# Design review: a nanobody against an Archangiaceae DUF596 protein

The target is a DUF596 domain-containing protein from Archangiaceae, possibly represented here by a single domain.

Target sequence: MNIDKALEDARTSWVKAGADSDIGLWWIADDVRQLKPDASEEEIRRETLRALQPLLSQGLLRAVNLLPGGAYHPWEGSVDEQLARIDSEWARLGRAPDLGDIVWFIGPESQERGRPSSR

Starting nanobody, 123 residues: QVQLVETGGGLVQPGGSLRLSCTASGFTFSDYGMNWVRQAPGKGLEWLSRISKDGDWTKYADSVKGRFTISRDNAKNTLYLQMNSLQPDDTAVYFCARGGLLLEILLGVPDSWGQGTQVTVSS

Computed backbone of the complex, before any changes:
Amino acid sequence: MNIDKALEDARTSWVKAGADSDIGLWWIADDVRQLKPDASEEEIRRETLRALQPLLSQGLLRAVNLLPGGAYHPWEGSVDEQLARIDSEWARLGRAPDLGDIVWFIGPESQERGRPSSR
Amino acid sequence: QVQLVETGGGLVQPGGSLRLSCTASGFTFSDYGMNWVRQAPGKGLEWLSRISKDGDWTKYADSVKGRFTISRDNAKNTLYLQMNSLQPDDTAVYFCARGGLLLEILLGVPDSWGQGTQVTVSS
């Protein structure tokens, strides 16, 4: 298997998922883990953050907390600050992220359909 | 109002197959990715699979990969789950959920999900 191509295909699917509606950190981490089944959780975390950096910097994905009713609350700060937050919260979990852990991502098309919660 | 109606559940023997359907109304079905989740007796929700809005990519939980196939027909506003090689541990109520609103199922506030359909795998 060509790992570089498989990682690029995975990144394409994450961007498509965000454009549809959303994608959670757990999904991205799981995809990296499936491509690197012998890697430690720490290595998976580092590789996941490396893959996220260009997607956030280019605006292809946006870090948010999803809220009830289809609303969202965007994370603040620079991309570097957001990645540091993800790194810190993931390390504190002491395990792989599950559904709903830490952060969700949405793409530009979903931003038009989603609205921040006023509650 | 978003409405999702799951059908096709029932009693099946181990090794058997079922096809679940989820009919959507109250939103533009083709604009959203869709998910299947299930809840076994006395357990929490388990995410099973997701399909993109156009159907051009899918993802599966390890527990169902190779046995379950998610698909959709946007002309009919319908999502499907083909379940093969069913085992007793697949016994659960199965729900479909629109992308972006799956969190409401986790929180127990069902704005975007139906009553589900019961699947029972037993001799």

The site includes a helical face around target Lys16 and Trp27, a polar stretch from target Asp20 to Asp22, and a strand and loop from target Leu66 to Gly69. All structures and binding outcomes here are model predictions, and experiments could show otherwise.

## Trial 1: Lys53Tyr + Leu106Tyr

The predicted consequence of Lys53Tyr + Leu106Tyr for complex formation is a large loss against the starting design. Lys53 in CDR2 forms a salt bridge with target Glu109, and Leu106 in CDR3 rests on target Leu99. The variant cannot be placed reliably, so contacts do not reveal which swap is responsible.

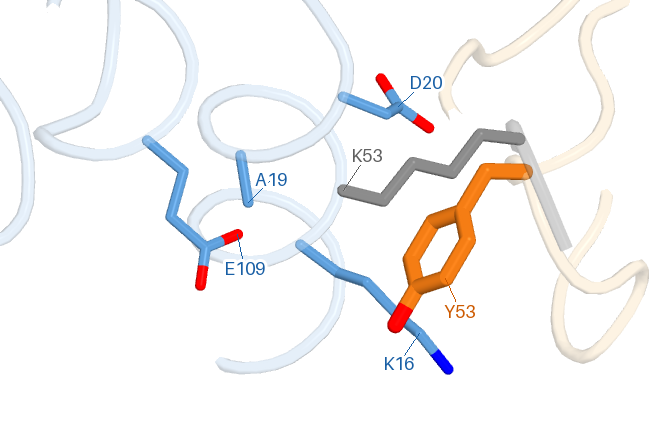
Lys53Tyr near target Asp20 and Glu109, with the old side chain gray, the new one orange and target residues blue. Here and below, any dashes link polar atoms that lie close in one sampled model; the text follows the consensus of the predictions, so the two can differ.

## Trial 2: Glu104Asp

Predicted binding after Glu104Asp is stronger. This CDR3 residue keeps its hydrogen bond to the backbone of target Gly69 and adds packing against target Pro68. The shorter side chain probably holds the carboxylate more snugly against the loop. This variant becomes the current lead.

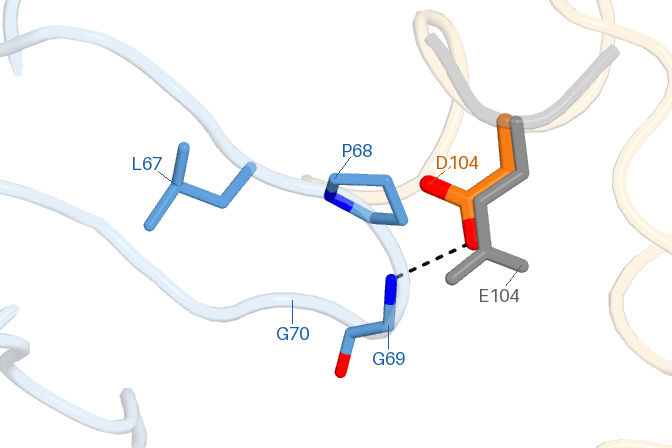
Glu104Asp beside target Pro68 and Gly69.

## Trial 3: Gly100Glu + Asp104Leu

The Gly100Glu + Asp104Leu variant is expected to bind more weakly than the current lead. In CDR3, position 100 trades a backbone hydrogen bond to target Asp22 for contact with target Arg115 and Pro116, while Leu104 finds no lasting partner. The nanobody shifts, and the lost hydrogen bonds may outweigh the new packing.

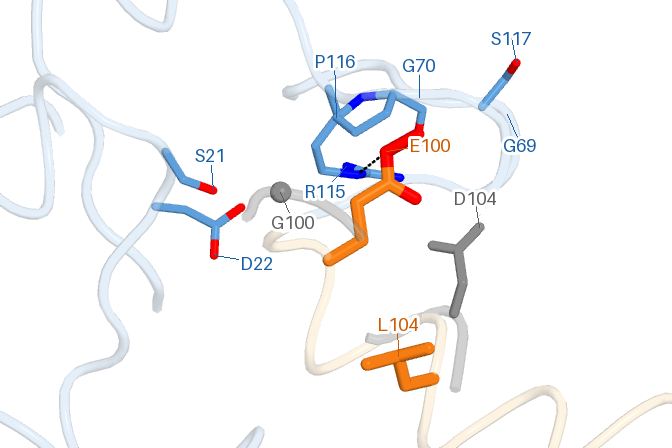
Gly100Glu + Asp104Leu with target Asp22, Gly69, Arg115 and Pro116.

## Trial 4: Gly33Arg

I'd call Gly33Arg a heavy loser for predicted binding. Gly33 in CDR1 only grazes target Asp20, and with arginine no dependable complex emerges. Despite the nearby acidic residues, there may be too little room for a long, positive side chain.

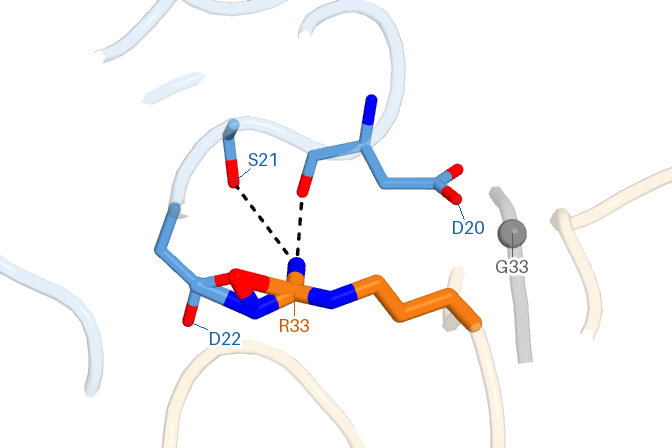
Gly33Arg near target Asp20, Ser21 and Asp22.

## Trial 5: Asp104Tyr

Per the model, binding after Asp104Tyr falls below that of the current lead. Tyrosine lies against target Leu67, Pro68 and Gly70, and its hydrogen bond goes to the backbone of target Leu67 instead of Gly69. Binder Leu103 also loses target Leu67. The ring's broader contact apparently cannot replace a well-placed carboxylate.

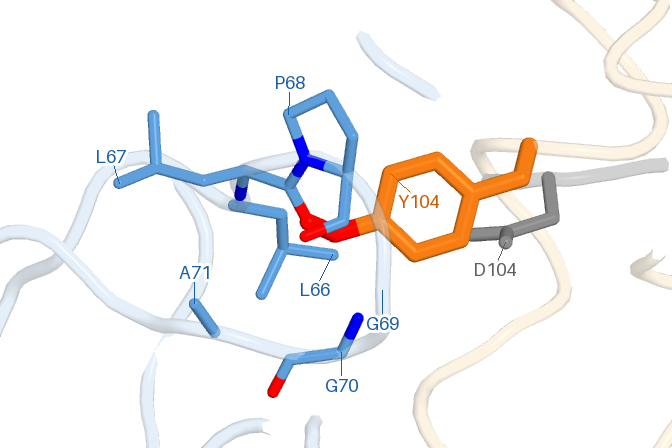
Asp104Tyr along target Leu66 to Ala71.

## Trial 6: Asp56Pro + Gly99Asn

The bottom line on Asp56Pro + Gly99Asn is much poorer predicted binding. Asp56 in CDR2 brushes target Lys16, and Gly99 in CDR3 skims target Ser21 and Asp22. The variant's placement is uncertain, but adding proline or removing glycine could each distort a loop.

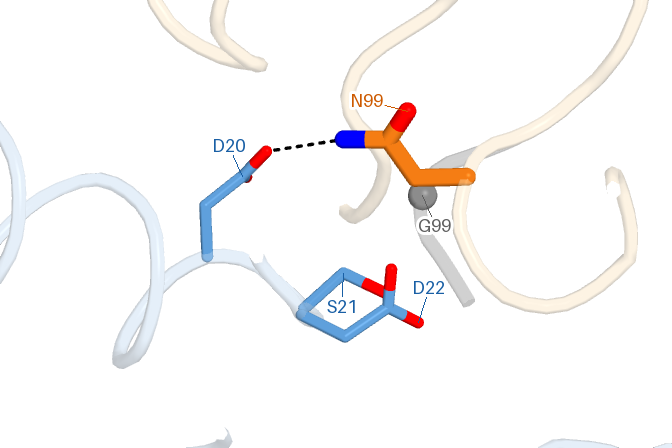
Gly99Asn near target Asp20, Ser21 and Asp22.

## Trial 7: Arg50Leu + Leu107Phe

For complex formation, Arg50Leu + Leu107Phe brings a large computed loss. Arg50 in CDR2 hydrogen-bonds to target Ser21 and the backbone of target Ala17 and Asp22, whereas Leu107 in CDR3 scarcely reaches target Pro68. No reliable arrangement emerges. Leucine cannot supply arginine's hydrogen bonds, a plausible cause, though neither swap is isolated.

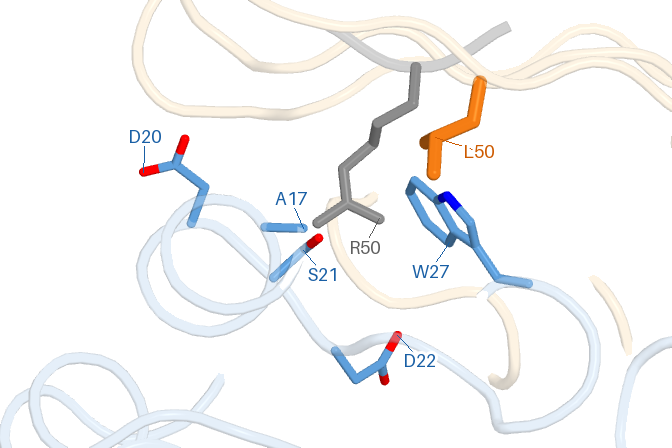
Arg50Leu among target Ala17, Ser21, Asp22 and Trp27.

## Trial 8: Trp57Leu + Pro110Gln

Modelled binding after Trp57Leu + Pro110Gln is stronger. Trp57 in CDR2 touches target Ser13, Ala17 and Trp27, while leucine settles against target Ser13 and Lys16. Salt bridges appear from binder Arg50 to target Asp20 and from binder Asp54 to target Lys16.

The smaller side chain may let CDR2 seat better. Position 110 in CDR3 has no steady contact either way, but could influence loop shape. Both swaps enter the current lead.

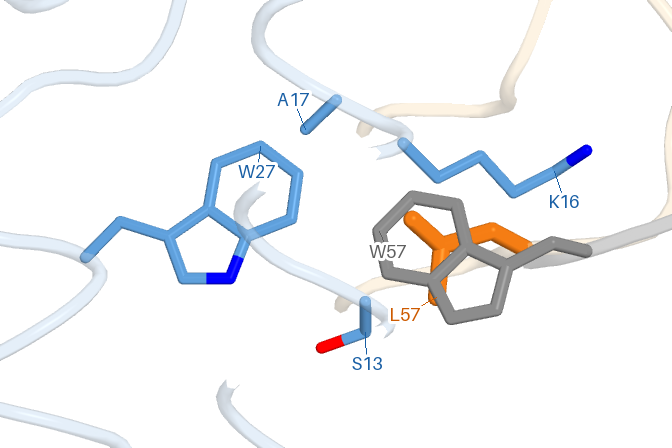
Trp57Leu beside target Ser13, Lys16, Ala17 and Trp27.

## Trial 9: Lys59Trp

The Lys59Trp variant is expected to bind on par with the current lead. This CDR2 position gives up salt bridges to target Asp30 and Asp31 for a hydrogen bond to target Ser13 and packing against target Lys16, Ala17 and Trp27. Gains and losses seem to cancel, and Lys59 stays.

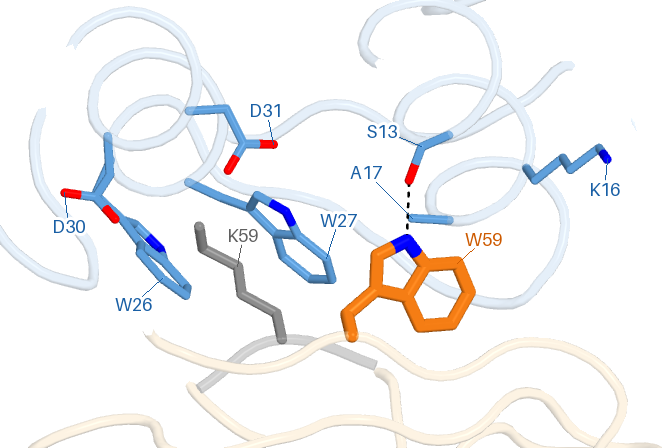
Lys59Trp with target Ser13, Trp27, Asp30 and Asp31.

## Trial 10: Gly33Arg + Ser52Asn

I'd rate Gly33Arg + Ser52Asn a loser by a wide margin in predicted binding. In the current lead, the Gly33 backbone hydrogen-bonds to target Asp20, and Ser52 in CDR2 lightly touches target Lys16 and Asp20. The variant yields no trustworthy structure. Since Gly33Arg alone behaves similarly, the asparagine's effect is unknown.

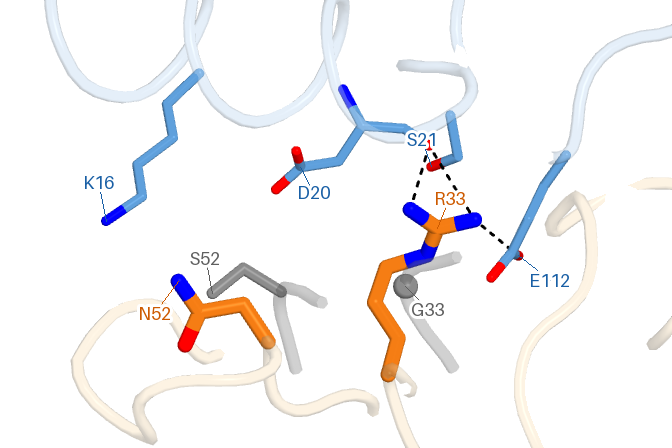
Gly33Arg + Ser52Asn near target Lys16, Asp20 and Ser21.

## Trial 11: Asp104Gly

Per the model, Asp104Gly moves binding downward. Glycine loses the hydrogen bond to target Gly69 and retains only faint contact with target Pro68. This suggests that aspartate's advantage comes from its polar group as well as its compact size.

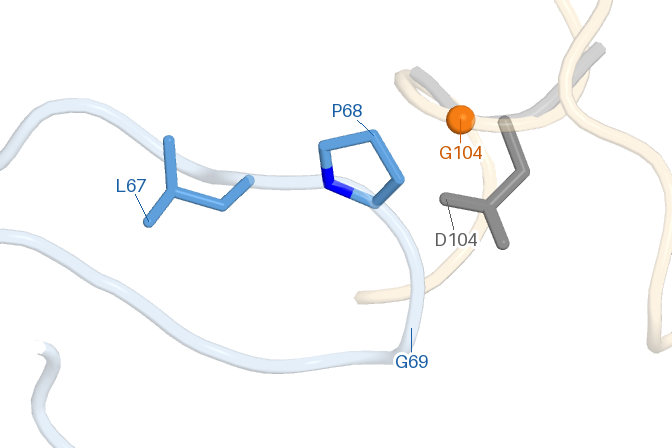
Asp104Gly beside target Leu67, Pro68 and Gly69.

## Trial 12: Leu103Trp

The bottom line on Leu103Trp is essentially unchanged predicted binding. This CDR3 residue keeps target Leu66, leaves target Leu67 and reaches target Leu99, Gly100 and Trp104. Binder Leu102 meanwhile loses target Leu99, so hydrophobic contact seems mostly redistributed. Leu103 stays.

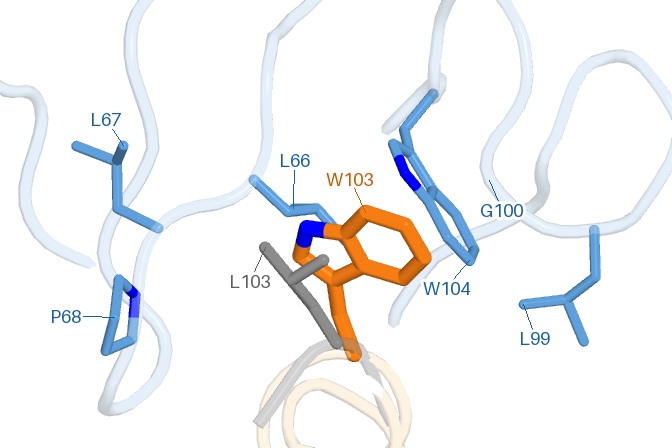
Leu103Trp among target Leu66, Leu67, Leu99 and Trp104.

## Trial 13: Tyr32Ser + Ser52Tyr

The modelled consequence of Tyr32Ser + Ser52Tyr is a large loss in binding. Position 32 in CDR1 lets go of target Arg113. Tyr52 presses against target Ala17, Asp20 and Trp27, while binder Arg50 loses its bonds to target Ala17, Asp20 and Asp22. The new ring may displace that arginine, although either swap could contribute.

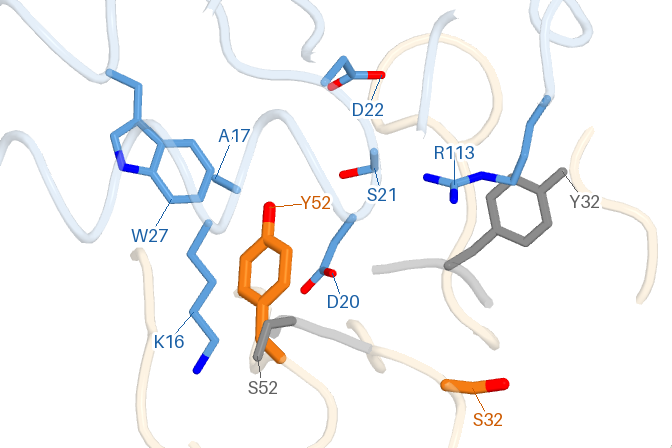
Tyr32Ser + Ser52Tyr with target Ala17, Asp20, Trp27 and Arg113.

## Trial 14: Asp54Glu + Leu101Trp

Computed binding after Asp54Glu + Leu101Trp is stronger. Position 54 in CDR2 keeps its salt bridge to target Lys16. In CDR3, Leu101 touches only target Gly69, whereas tryptophan nestles among target Ser21, Asp22, Leu66, Tyr72, Ile106 and Ser110 and hydrogen-bonds to the backbone of target Gly70 and Ala71.

A large ring system with a polar edge plausibly suits this mixed surface, though the swap is not tested alone. Binder Arg50 loses its bonds to target Ala17, Asp20 and Ser21, while binder Asp56 gains a salt bridge to target Lys16. Both swaps join the current lead.

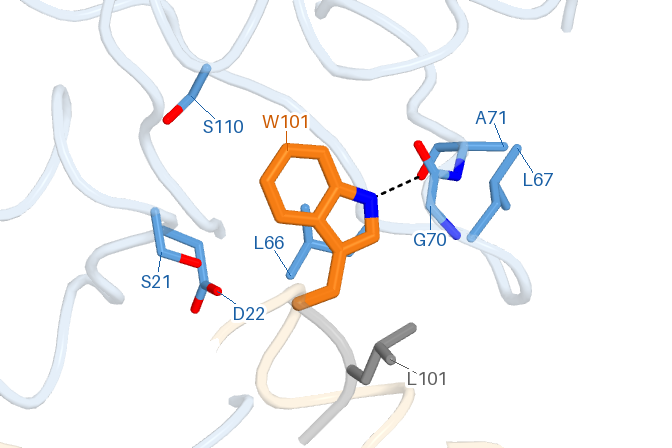
Leu101Trp among target Ser21, Asp22, Leu66, Gly70 and Ala71.

## Trial 15: Arg50Leu + Asp104Glu

The Arg50Leu + Asp104Glu variant is expected to bind far more weakly than the current lead. Leu50 rests on target Trp27, giving up arginine's salt bridge and hydrogen bond to target Asp22. Glu104 still bonds to target Gly69 but misses target Gly70. Weakening polar contacts in both loops probably explains the drop.

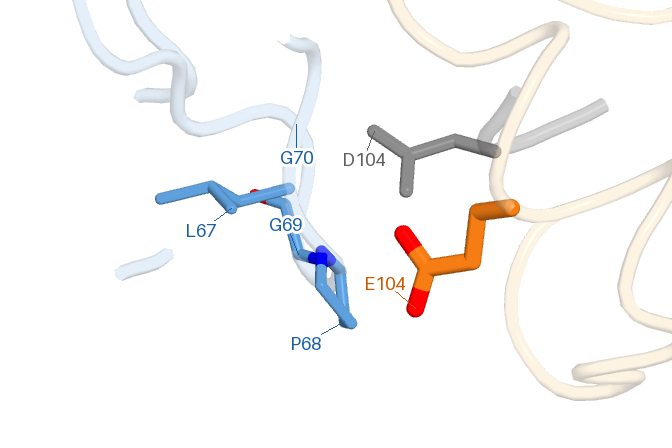
Asp104Glu beside target Pro68, Gly69 and Gly70.

## Trial 16: Arg50Thr + Leu107Trp

I'd call Arg50Thr + Leu107Trp roughly neutral for predicted binding. Thr50 also trades target Asp22 for target Trp27, and Trp107 leaves target Pro68. The nanobody repositions, forming hydrogen bonds from binder Asn35 to target Asp22 and from the backbones of binder Gly33 and Lys53 to target Asp20. These may compensate for the missing arginine. Neither swap is kept.

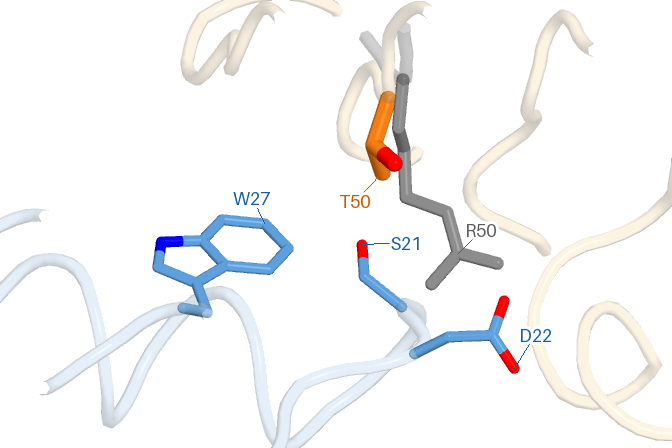
Arg50Thr near target Ser21, Asp22 and Trp27.

## Trial 17: Asp104Pro + Leu106Phe

Per the model, binding after Asp104Pro + Leu106Phe moves sharply downward. Proline forfeits the hydrogen bonds to target Gly69 and Gly70, while Phe106 meets target Leu99 more fully than leucine does. The binder shifts, and its Trp101 loses target Asp22 and Leu66. Proline is the likelier culprit, given the other results at that position.

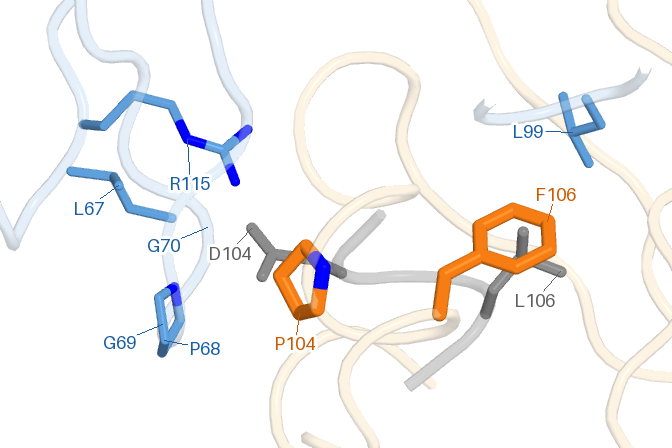
Asp104Pro + Leu106Phe with target Pro68, Gly69, Gly70 and Leu99.

## The resulting design

The best design comes from trial 14 and carries Asp54Glu + Trp57Leu + Leu101Trp + Glu104Asp + Pro110Gln. Its predicted binding is far better than the starting design's, and its interface is modelled with confidence.

Final sequence: QVQLVETGGGLVQPGGSLRLSCTASGFTFSDYGMNWVRQAPGKGLEWLSRISKEGDLTKYADSVKGRFTISRDNAKNTLYLQMNSLQPDDTAVYFCARGGWLLDILLGVQDSWGQGTQVTVSS

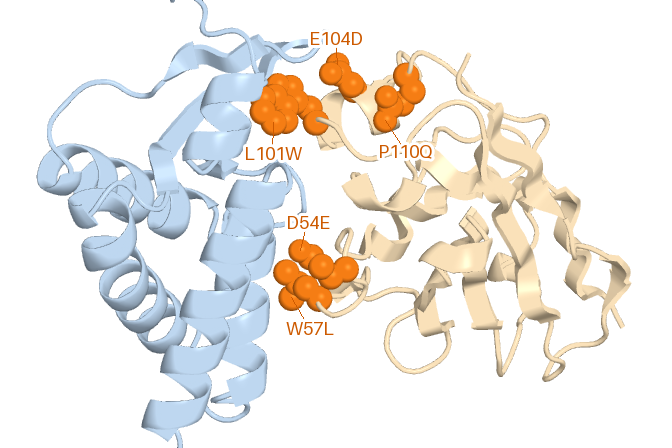
The whole final complex, with the target pale blue, the binder pale orange and side chains that differ from the start as orange spheres.

## What this target wants from a binder

In CDR3, the predictions favor a short carboxylate at 104, facing the backbone of target Gly69 and Gly70. This is the best-supported preference, since aspartate beats glutamate, tyrosine and glycine in single swaps. They also favor tryptophan at 101, introduced alongside Glu54. Leucines at 102 and 103 cover target Leu99 and Leu66, and 103 tolerates tryptophan.

In CDR2, the favored design has acids at 54 and 56 facing target Lys16, and leucine at 57, introduced alongside Gln110. Binder Lys59 pairs with target Asp30 and Asp31, though tryptophan does about as well, and framework Trp47 covers target Trp26. Polar contact with target Asp20 to Asp22 appears worth preserving, whether through binder Arg50 or its neighbors.

The predictions argue against arginine at binder position 33 and against replacing Asp104. On the less direct evidence of paired swaps, they also discourage leucine at 50 and bulk at 52.